# Side-chain swaps in a minibinder against a phage tail assembly chaperone

The target is a phage tail assembly chaperone from Ktedonobacterales, or possibly one domain of it. The site is a largely helical surface where hydrophobic side chains lie beside a glycine and several polar residues.

Target sequence: MSWQIIHRVLGLALVDTTFWQALQNDPRTALREGGFQLTEKEQEAFCNLPRNNLSELSQQLLESLPAE

Starting minibinder, 84 residues: SKKLKKLKKFYKEYKKFILYEHKNGGKVPKKEAKKFAKKAAKILKLFKGKKFPKDFDNLSDKEFDDAFEDIVFSIQDLLISALN

This is the structural model for those sequences.
């Protein structure tokens, strides 16, 4: 369930540069305004992981969050 | 390269699918999901050697949903790695 939402977030960031920039600058607001209903731990992962490039963020999420 | 050109062409289809999915709250009709899955599976076979069922229409709903999830995760990882 939650991994499906995380992959939708990453997919949107990959194809929508405006959303990606919003996610980099203020991840909690970007996720909320995008309508993504993530758990607190999932939102914290977006906030606490490096957001300099999407490839690194994607890999870090896979390593940091438990398999669903 | 020919592989990269095919991937960039597929990216246009991927973008259309992702934007449609997002506009619809994460929901996509099964027929459209099967169309996307067939296209994405070809790309994954080409780049990663992954093999998927040839006829998604004969899968149960659970079998298709499992395969689709794998396809979406795999194609997303490929696109992020190759185009970023």
């Amino acid at each position: 369930m939650s991994w499906q939402i995380i992959h939708r977030v990453l997919g949107l960031a990959l194809v929508d540069t405006t959303f990606w920039q919003a996610l980099q600058n203020d991840p909690r607001t970007a996720l909320r305004e995008g309508g993504f209903q993530l758990t607190e731990k999932e939102q914290e992962a977006f906030c606490n992981l490096p957001r300099n490039n999407l490839s690194e963020l994607s890999q870090q999420l896979l390593e940091s969050l438990p398999a669903e | 390269s020919k592989k990269l050109k095919k991937l960039k062409k597929f990216y246009k289809e991927y973008k259309k699918f992702i934007l449609y999915e997002h506009k619809n709250g994460g929901k996509v009709p099964k027929k459209e999901a099967k169309k996307f899955a067939k296209k994405a599976a070809k790309i994954l076979k080409l780049f990663k050697g992954k093999k998927f069922p040839k006829d998604f229409d004969n899968l149960s709903d659970k079998e298709f949903d499992d395969a689709f999830e794998d396809i979406v995760f795999s194609i997303q990882d490929l696109l992020i790695s190759a185009l970023n």

Every structure and outcome described here is computed, and none has been measured.

In the starting model, binder helix 1 gathers Y11, Y14, K15, I18 and L19 around target V15. Further along, its E21 meets target R8, and its H22 rests on target L12, G34 and F36. Binder helix 3 places F73 and Q76 against target H7, and L79 and I80 against target L14. Each trial alters the best design so far and is compared with it. Swaps are carried forward only where stated.

## Trial 1: K15F

With K15F, the modelled interface deteriorates sharply. The lysine on helix 1 lies against target V15, whereas the phenylalanine variant cannot be placed reliably on the target. Lysine may suit this spot because its flexible stem can touch the valine while its charge stays in water.

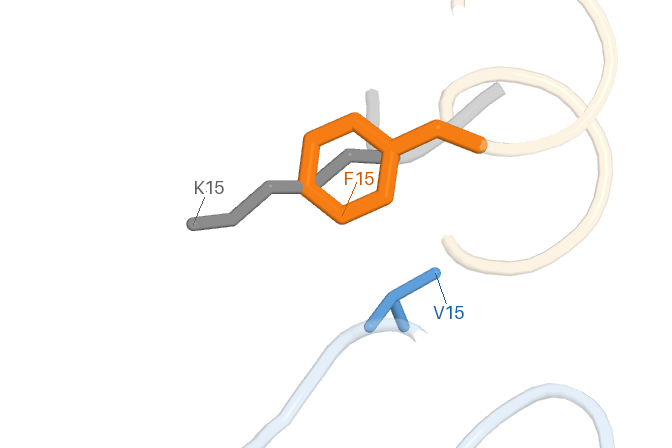
K15F beside target V15, with the old side chain in gray, the new one in orange and the target in blue. The close-ups each come from a single predicted structure, whose polar contacts are dashed; some don't hold up in repeat predictions, and the text doesn't count them.

## Trial 2: Y14W

Y14W makes the modelled interface deteriorate markedly. Tryptophan keeps the tyrosine's contacts with target L14 and V15 and adds target G11, but binder Q76 loses target L10. The larger ring may disturb the seating of helix 3.

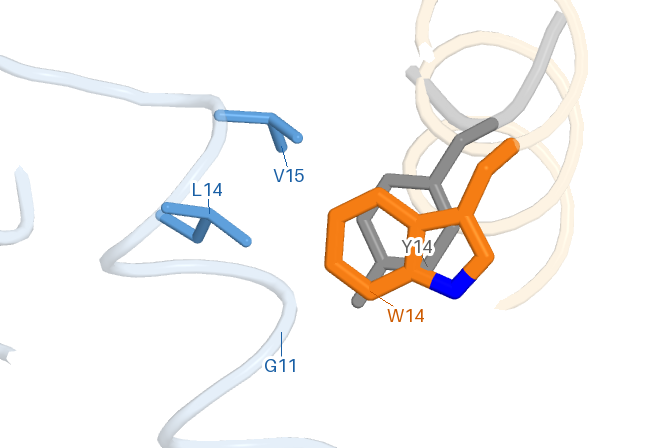
Y14W with target G11, L14 and V15.

## Trial 3: E69M

E69M leaves the modelled interface about the same. The glutamate on helix 3 only grazes target Q4, while methionine lies against target W3 and Q4. Target H7 gains a hydrogen bond with binder E21 and contact with binder V72, but loses its packing against binder Q76. These changes may offset one another.

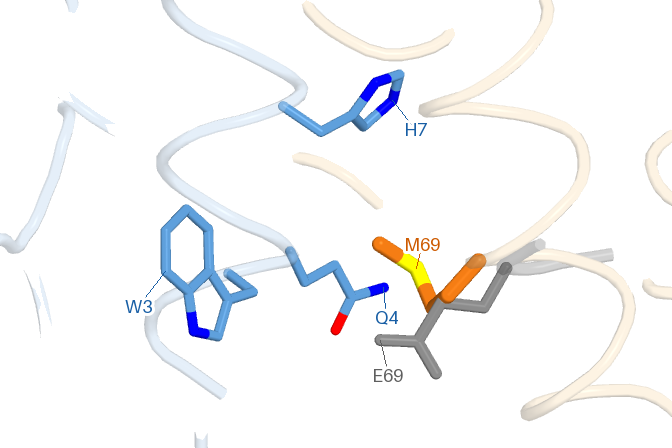
E69M with target W3, Q4 and H7.

## Trial 4: I18L

After I18L, the modelled interface deteriorates severely. Isoleucine spans target G11 and V15, but leucine touches only the glycine. The side chains are isomers, so shape is the likely issue: branching close to the backbone may better fill the space that glycine leaves open.

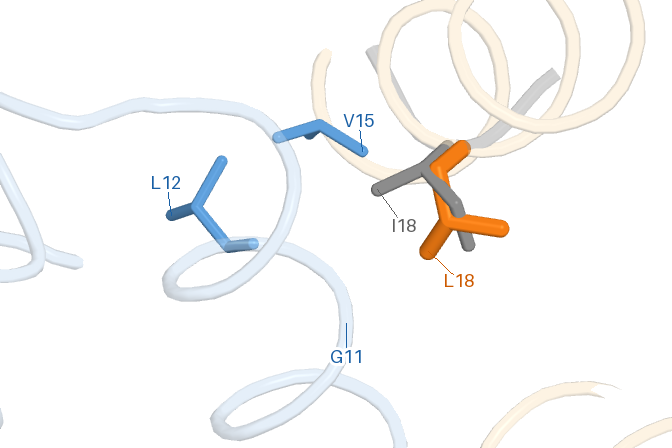
I18L with target G11, L12 and V15.

## Trial 5: F73Q

F73Q has little effect on the modelled interface. The phenylalanine on helix 3 contacts target W3 and H7, and glutamine retains only H7. The aromatic contact with the tryptophan thus appears dispensable.

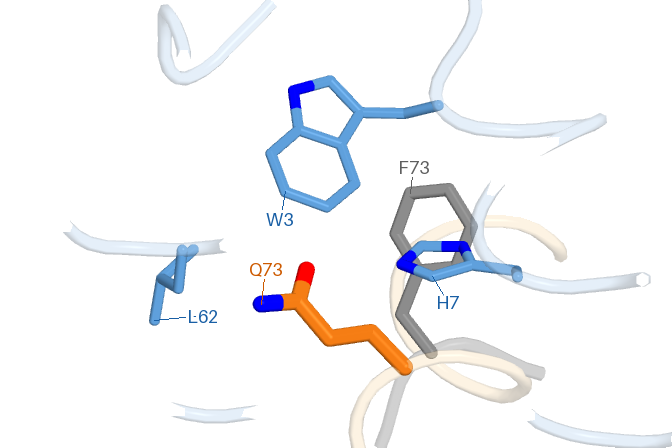
F73Q with target W3, H7 and L62.

## Trial 6: F73H and Q76A

With F73H and Q76A together, the modelled interface holds roughly steady. Histidine keeps target W3 and trades target H7 for L62. Alanine gives up the glutamine's hydrogen bonds to target H7 and its packing on H7 and L10, merely brushing target L14.

New contacts may compensate. Binder E21 hydrogen-bonds to target H7, binder H22 does so to the backbone of target G34, and binder F68 meets target W3.

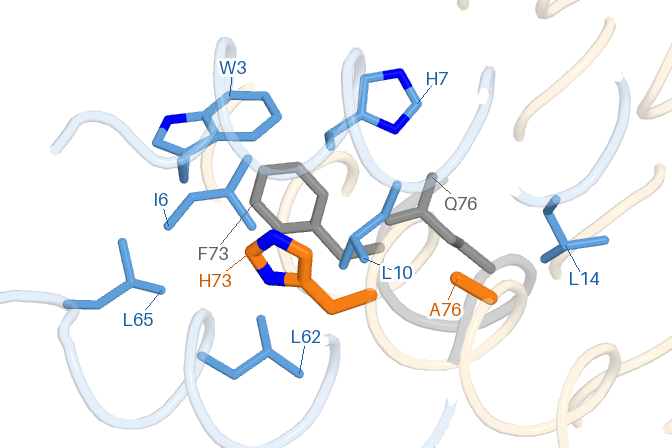
F73H and Q76A among target residues including W3, H7, L10, L14 and L62.

## Trial 7: K15L and F73H

When K15L accompanies F73H, the modelled interface deteriorates greatly. The original residues touch target V15 and target W3 and H7, respectively, but the variant has no dependable placement. Trials 1 and 6 cast suspicion on the loss of lysine, although K15L is not tested alone.

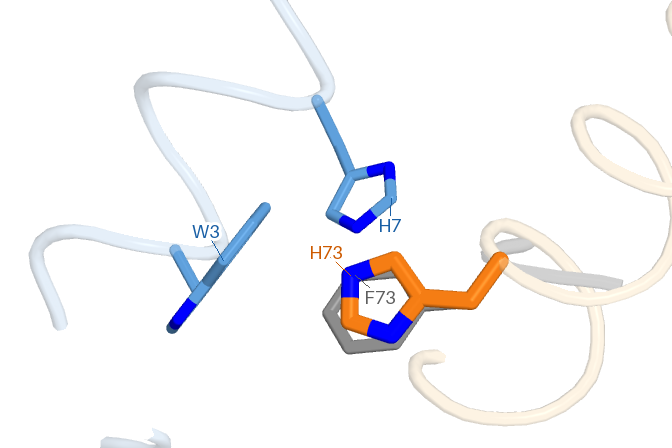
F73H with target W3 and H7, the variant laid onto the earlier design's pose.

## Trial 8: E21Y

E21Y causes the modelled interface to deteriorate steeply. Tyrosine lies against target R8, as glutamate does, and hydrogen bonds appear between binder H22 and the backbone of target G34, and between the backbone of binder G25 and target R8. These contacts do not explain the decline.

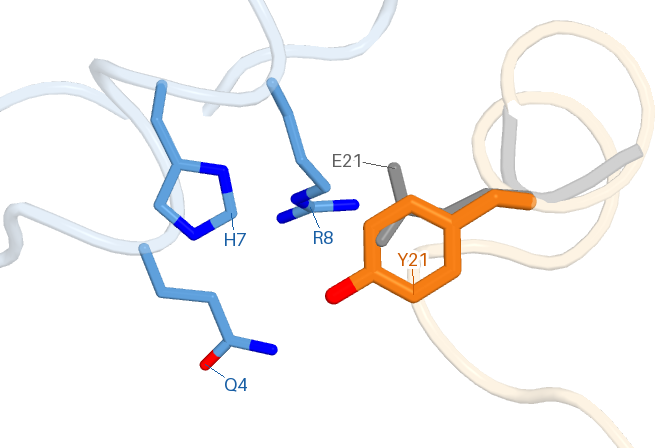
E21Y with target Q4, H7 and R8.

## Trial 9: I18Y

With I18Y, the modelled interface deteriorates drastically. The isoleucine's fit over target G11 and V15 gives way to an uncertain arrangement of the chains. A bulky ring probably cannot fit where the helices approach so closely.

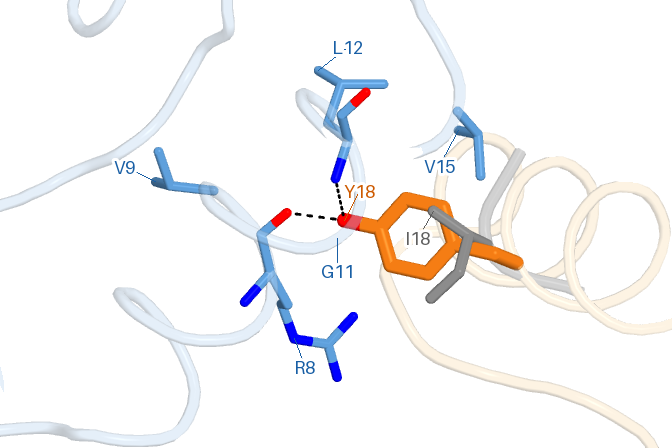
I18Y with target R8, V9, G11, L12 and V15.

## Trial 10: I18L and L79R

Pairing I18L with L79R makes the modelled interface deteriorate sharply. Beforehand, binder I18 touches target G11 and V15, and binder L79 touches target L14. Afterwards, no reliable complex emerges. I18L is damaging alone, so any further cost of placing a charge beside the target leucine is unknown.

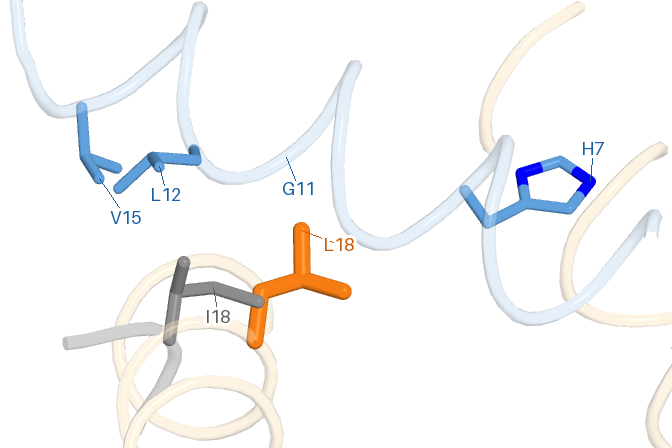
I18L with target H7, G11, L12 and V15.

## Trial 11: K15Y

Under K15Y, the modelled interface deteriorates severely. Without the lysine against target V15, the binder's position is again unresolved. Tyrosine's hydroxyl apparently does not make a rigid ring an adequate substitute for a flexible, charged chain.

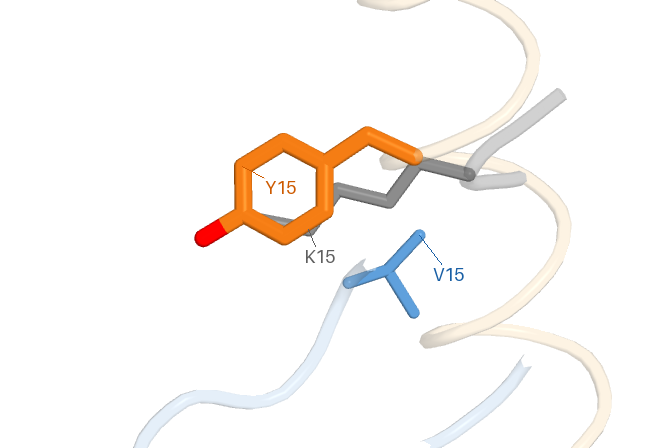
K15Y beside target V15.

## Trial 12: L19Y and Q76N

With L19Y and Q76N, the modelled interface improves, and both swaps are carried forward. Where leucine touches only target V15, tyrosine reaches across target L12, V15 and D16 and hydrogen-bonds to D16. Its ring and hydroxyl plausibly suit this boundary between a hydrophobic patch and an acidic loop residue.

The shorter asparagine keeps the hydrogen bond to the backbone of target H7 but, in this model, loses the glutamine's other contacts. Binder Y11 also gains packing on target L14. Neither swap can be credited separately.

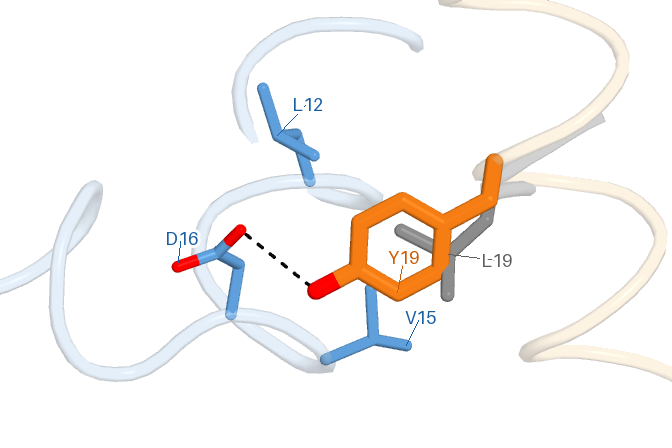
L19Y with target L12, V15 and D16.

## Trial 13: F73M

After F73M, the modelled interface is essentially unchanged. Phenylalanine and methionine both rest on target H7 here, again suggesting that the position does not need a ring.

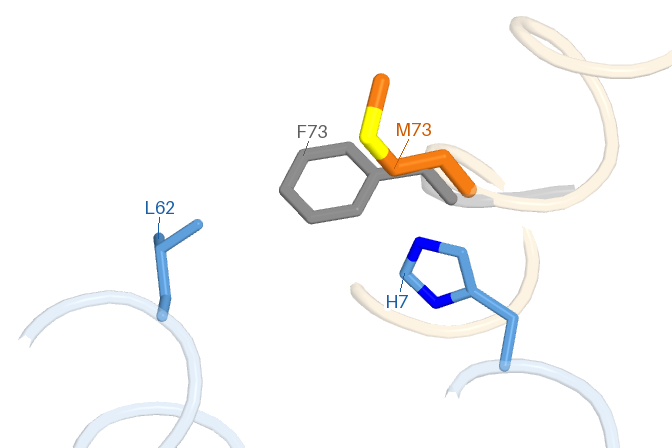
F73M with target H7 and L62.

## Trial 14: K15I and Y19E

Combining K15I and Y19E makes the modelled interface deteriorate greatly. The swaps remove the lysine beside target V15 and the tyrosine spanning target L12, V15 and D16, and the variant cannot be positioned with confidence. Glutamate may repel target D16, but losing the lysine could be sufficient.

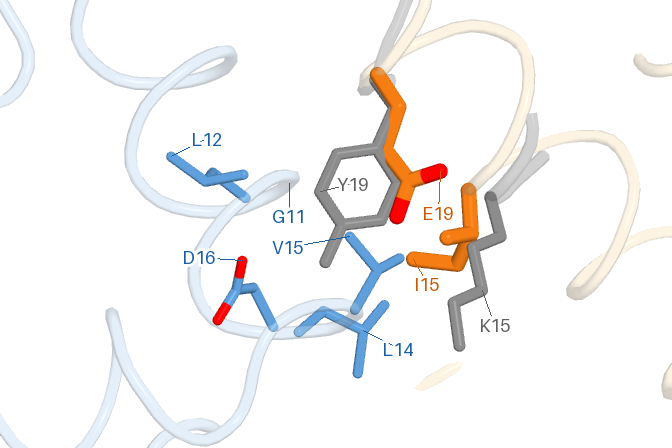
K15I and Y19E with target G11, L12, L14, V15 and D16, the variant laid onto the earlier design's pose.

## Trial 15: E21Q

E21Q improves the modelled interface and joins the best design so far. Glutamine lies against target R8, as glutamate does, while binder I80 gains contact with target S58. Unlike tyrosine, glutamine preserves the original size, which may matter. The contacts do not show why removing a negative charge beside arginine helps.

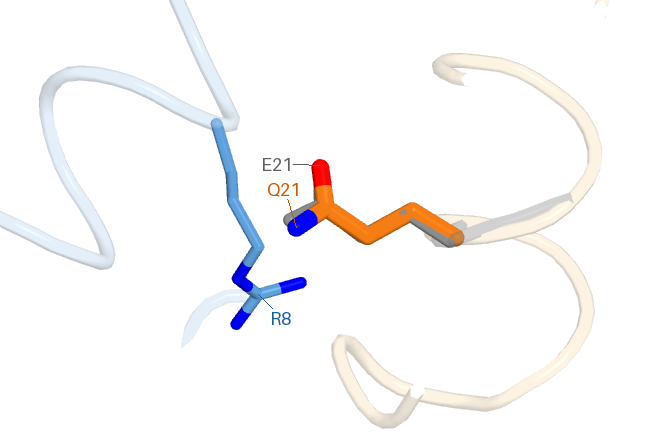
E21Q beside target R8.

## Trial 16: Y14E

With Y14E, the modelled interface deteriorates markedly. Tyrosine covers target L14 and V15, whereas glutamate makes no lasting contact. The binder shifts, its Y11 losing packing on target L14 and its F73 losing target W3 and H7. Together with Y14W, this suggests that the patch favors a largely nonpolar side chain of about tyrosine's size.

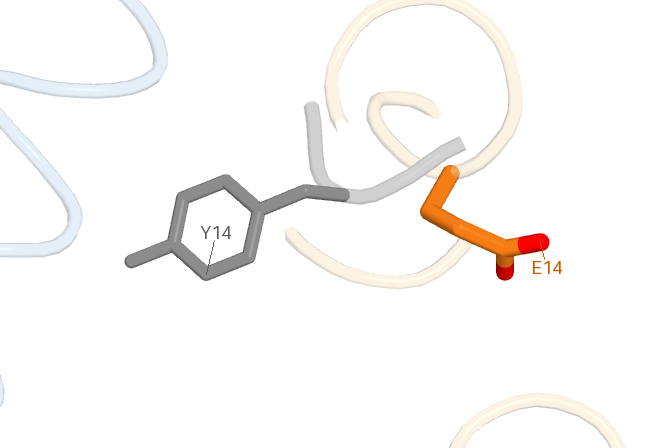
Y14E with the old binder laid onto the new pose and no target residue near enough to draw.

## Trial 17: N84S

After N84S, the modelled interface improves, and the swap is retained. At the binder's C-terminus, asparagine only skims target L14, L54 and S55, while serine settles against target L54. The smaller side chain may let the chain end sit closer.

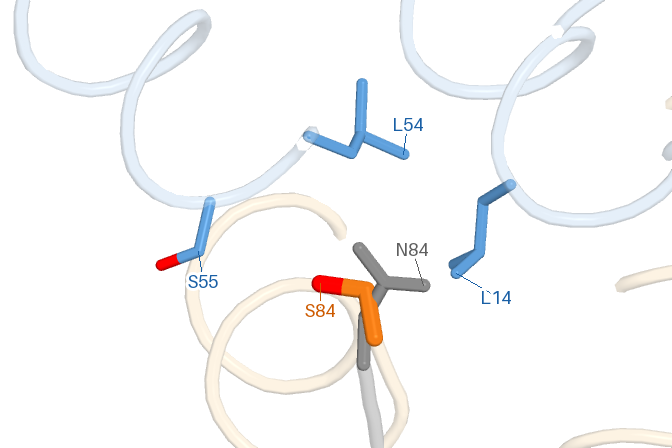
N84S with target L14, L54 and S55.

## Trial 18: Y11M and K15V

Y11M with K15V makes the modelled interface deteriorate drastically. Both original residues touch target V15, and the tyrosine also contacts target L14 and hydrogen-bonds to its backbone. The variant yields no trustworthy arrangement. Methionine lacks the tyrosine's hydroxyl, but its effect cannot be separated from that of replacing the lysine.

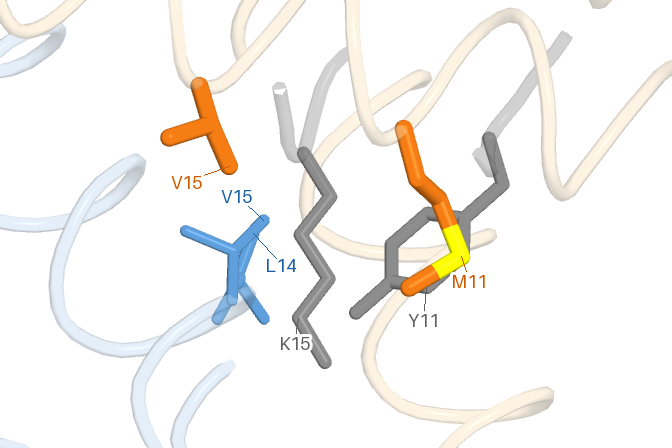
Binder swaps Y11M and K15V with target L14 and V15.

## Trial 19: Y19R and I80V

With Y19R and I80V, the modelled interface deteriorates steeply. Arginine exchanges the tyrosine's broad packing and its bond to target D16 for a hydrogen bond to the backbone of target V15. Valine keeps target L14, L54 and S55 but falls short of S58.

Binder Y11 also loses target V15, and binder N76 loses its hydrogen bonding to target H7. New contacts of binder V72 with target H7 and binder L79 with target L14 evidently do not compensate. Either swap, or both, could be responsible.

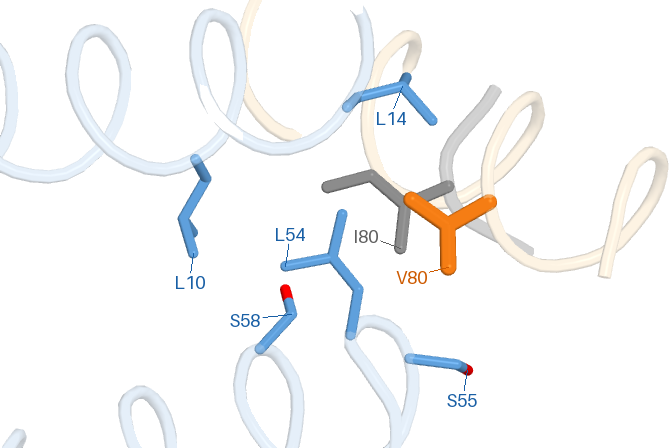
I80V with target L10, L14, L54, S55 and S58.

## The resulting design

The best design overall carries L19Y, E21Q, Q76N and N84S. Its modelled interface improves greatly on that of the start and is predicted with confidence.

Final sequence: SKKLKKLKKFYKEYKKFIYYQHKNGGKVPKKEAKKFAKKAAKILKLFKGKKFPKDFDNLSDKEFDDAFEDIVFSINDLLISALS

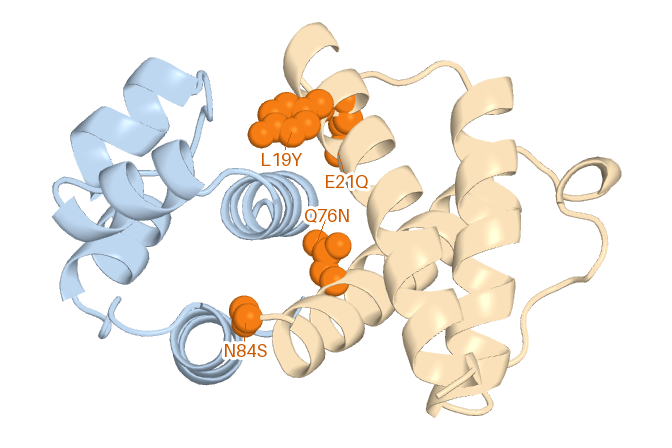
The final complex, with the target in pale blue, the binder in pale orange and side chains that differ from the start as orange spheres.

## What this target wants from a binder

The predictions favor a helix fitted closely over target G11, L14 and V15. On the binder, this means tyrosine at 14, a flexible lysine at 15 and the particular branching of isoleucine at 18, with Y11 bonding to the target backbone. They also favor a neutral glutamine at 21 beside target R8. Tyrosine at 19, reaching target D16, and asparagine at 76, bonding to target H7, are favored as a pair.

Around this core, binder H22 covers target L12, G34 and F36, and binder I80 covers target L14, L54, S55 and S58, though neither is varied alone. A small serine suits binder position 84, while 69 and 73 tolerate the swaps tried.

The predictions disfavor rings at binder positions 15, 18 and 21, leucine at 18, and tryptophan or glutamate at 14. Aliphatic replacements at 15 and charged residues at 19 also look best avoided, although that evidence comes only from paired swaps.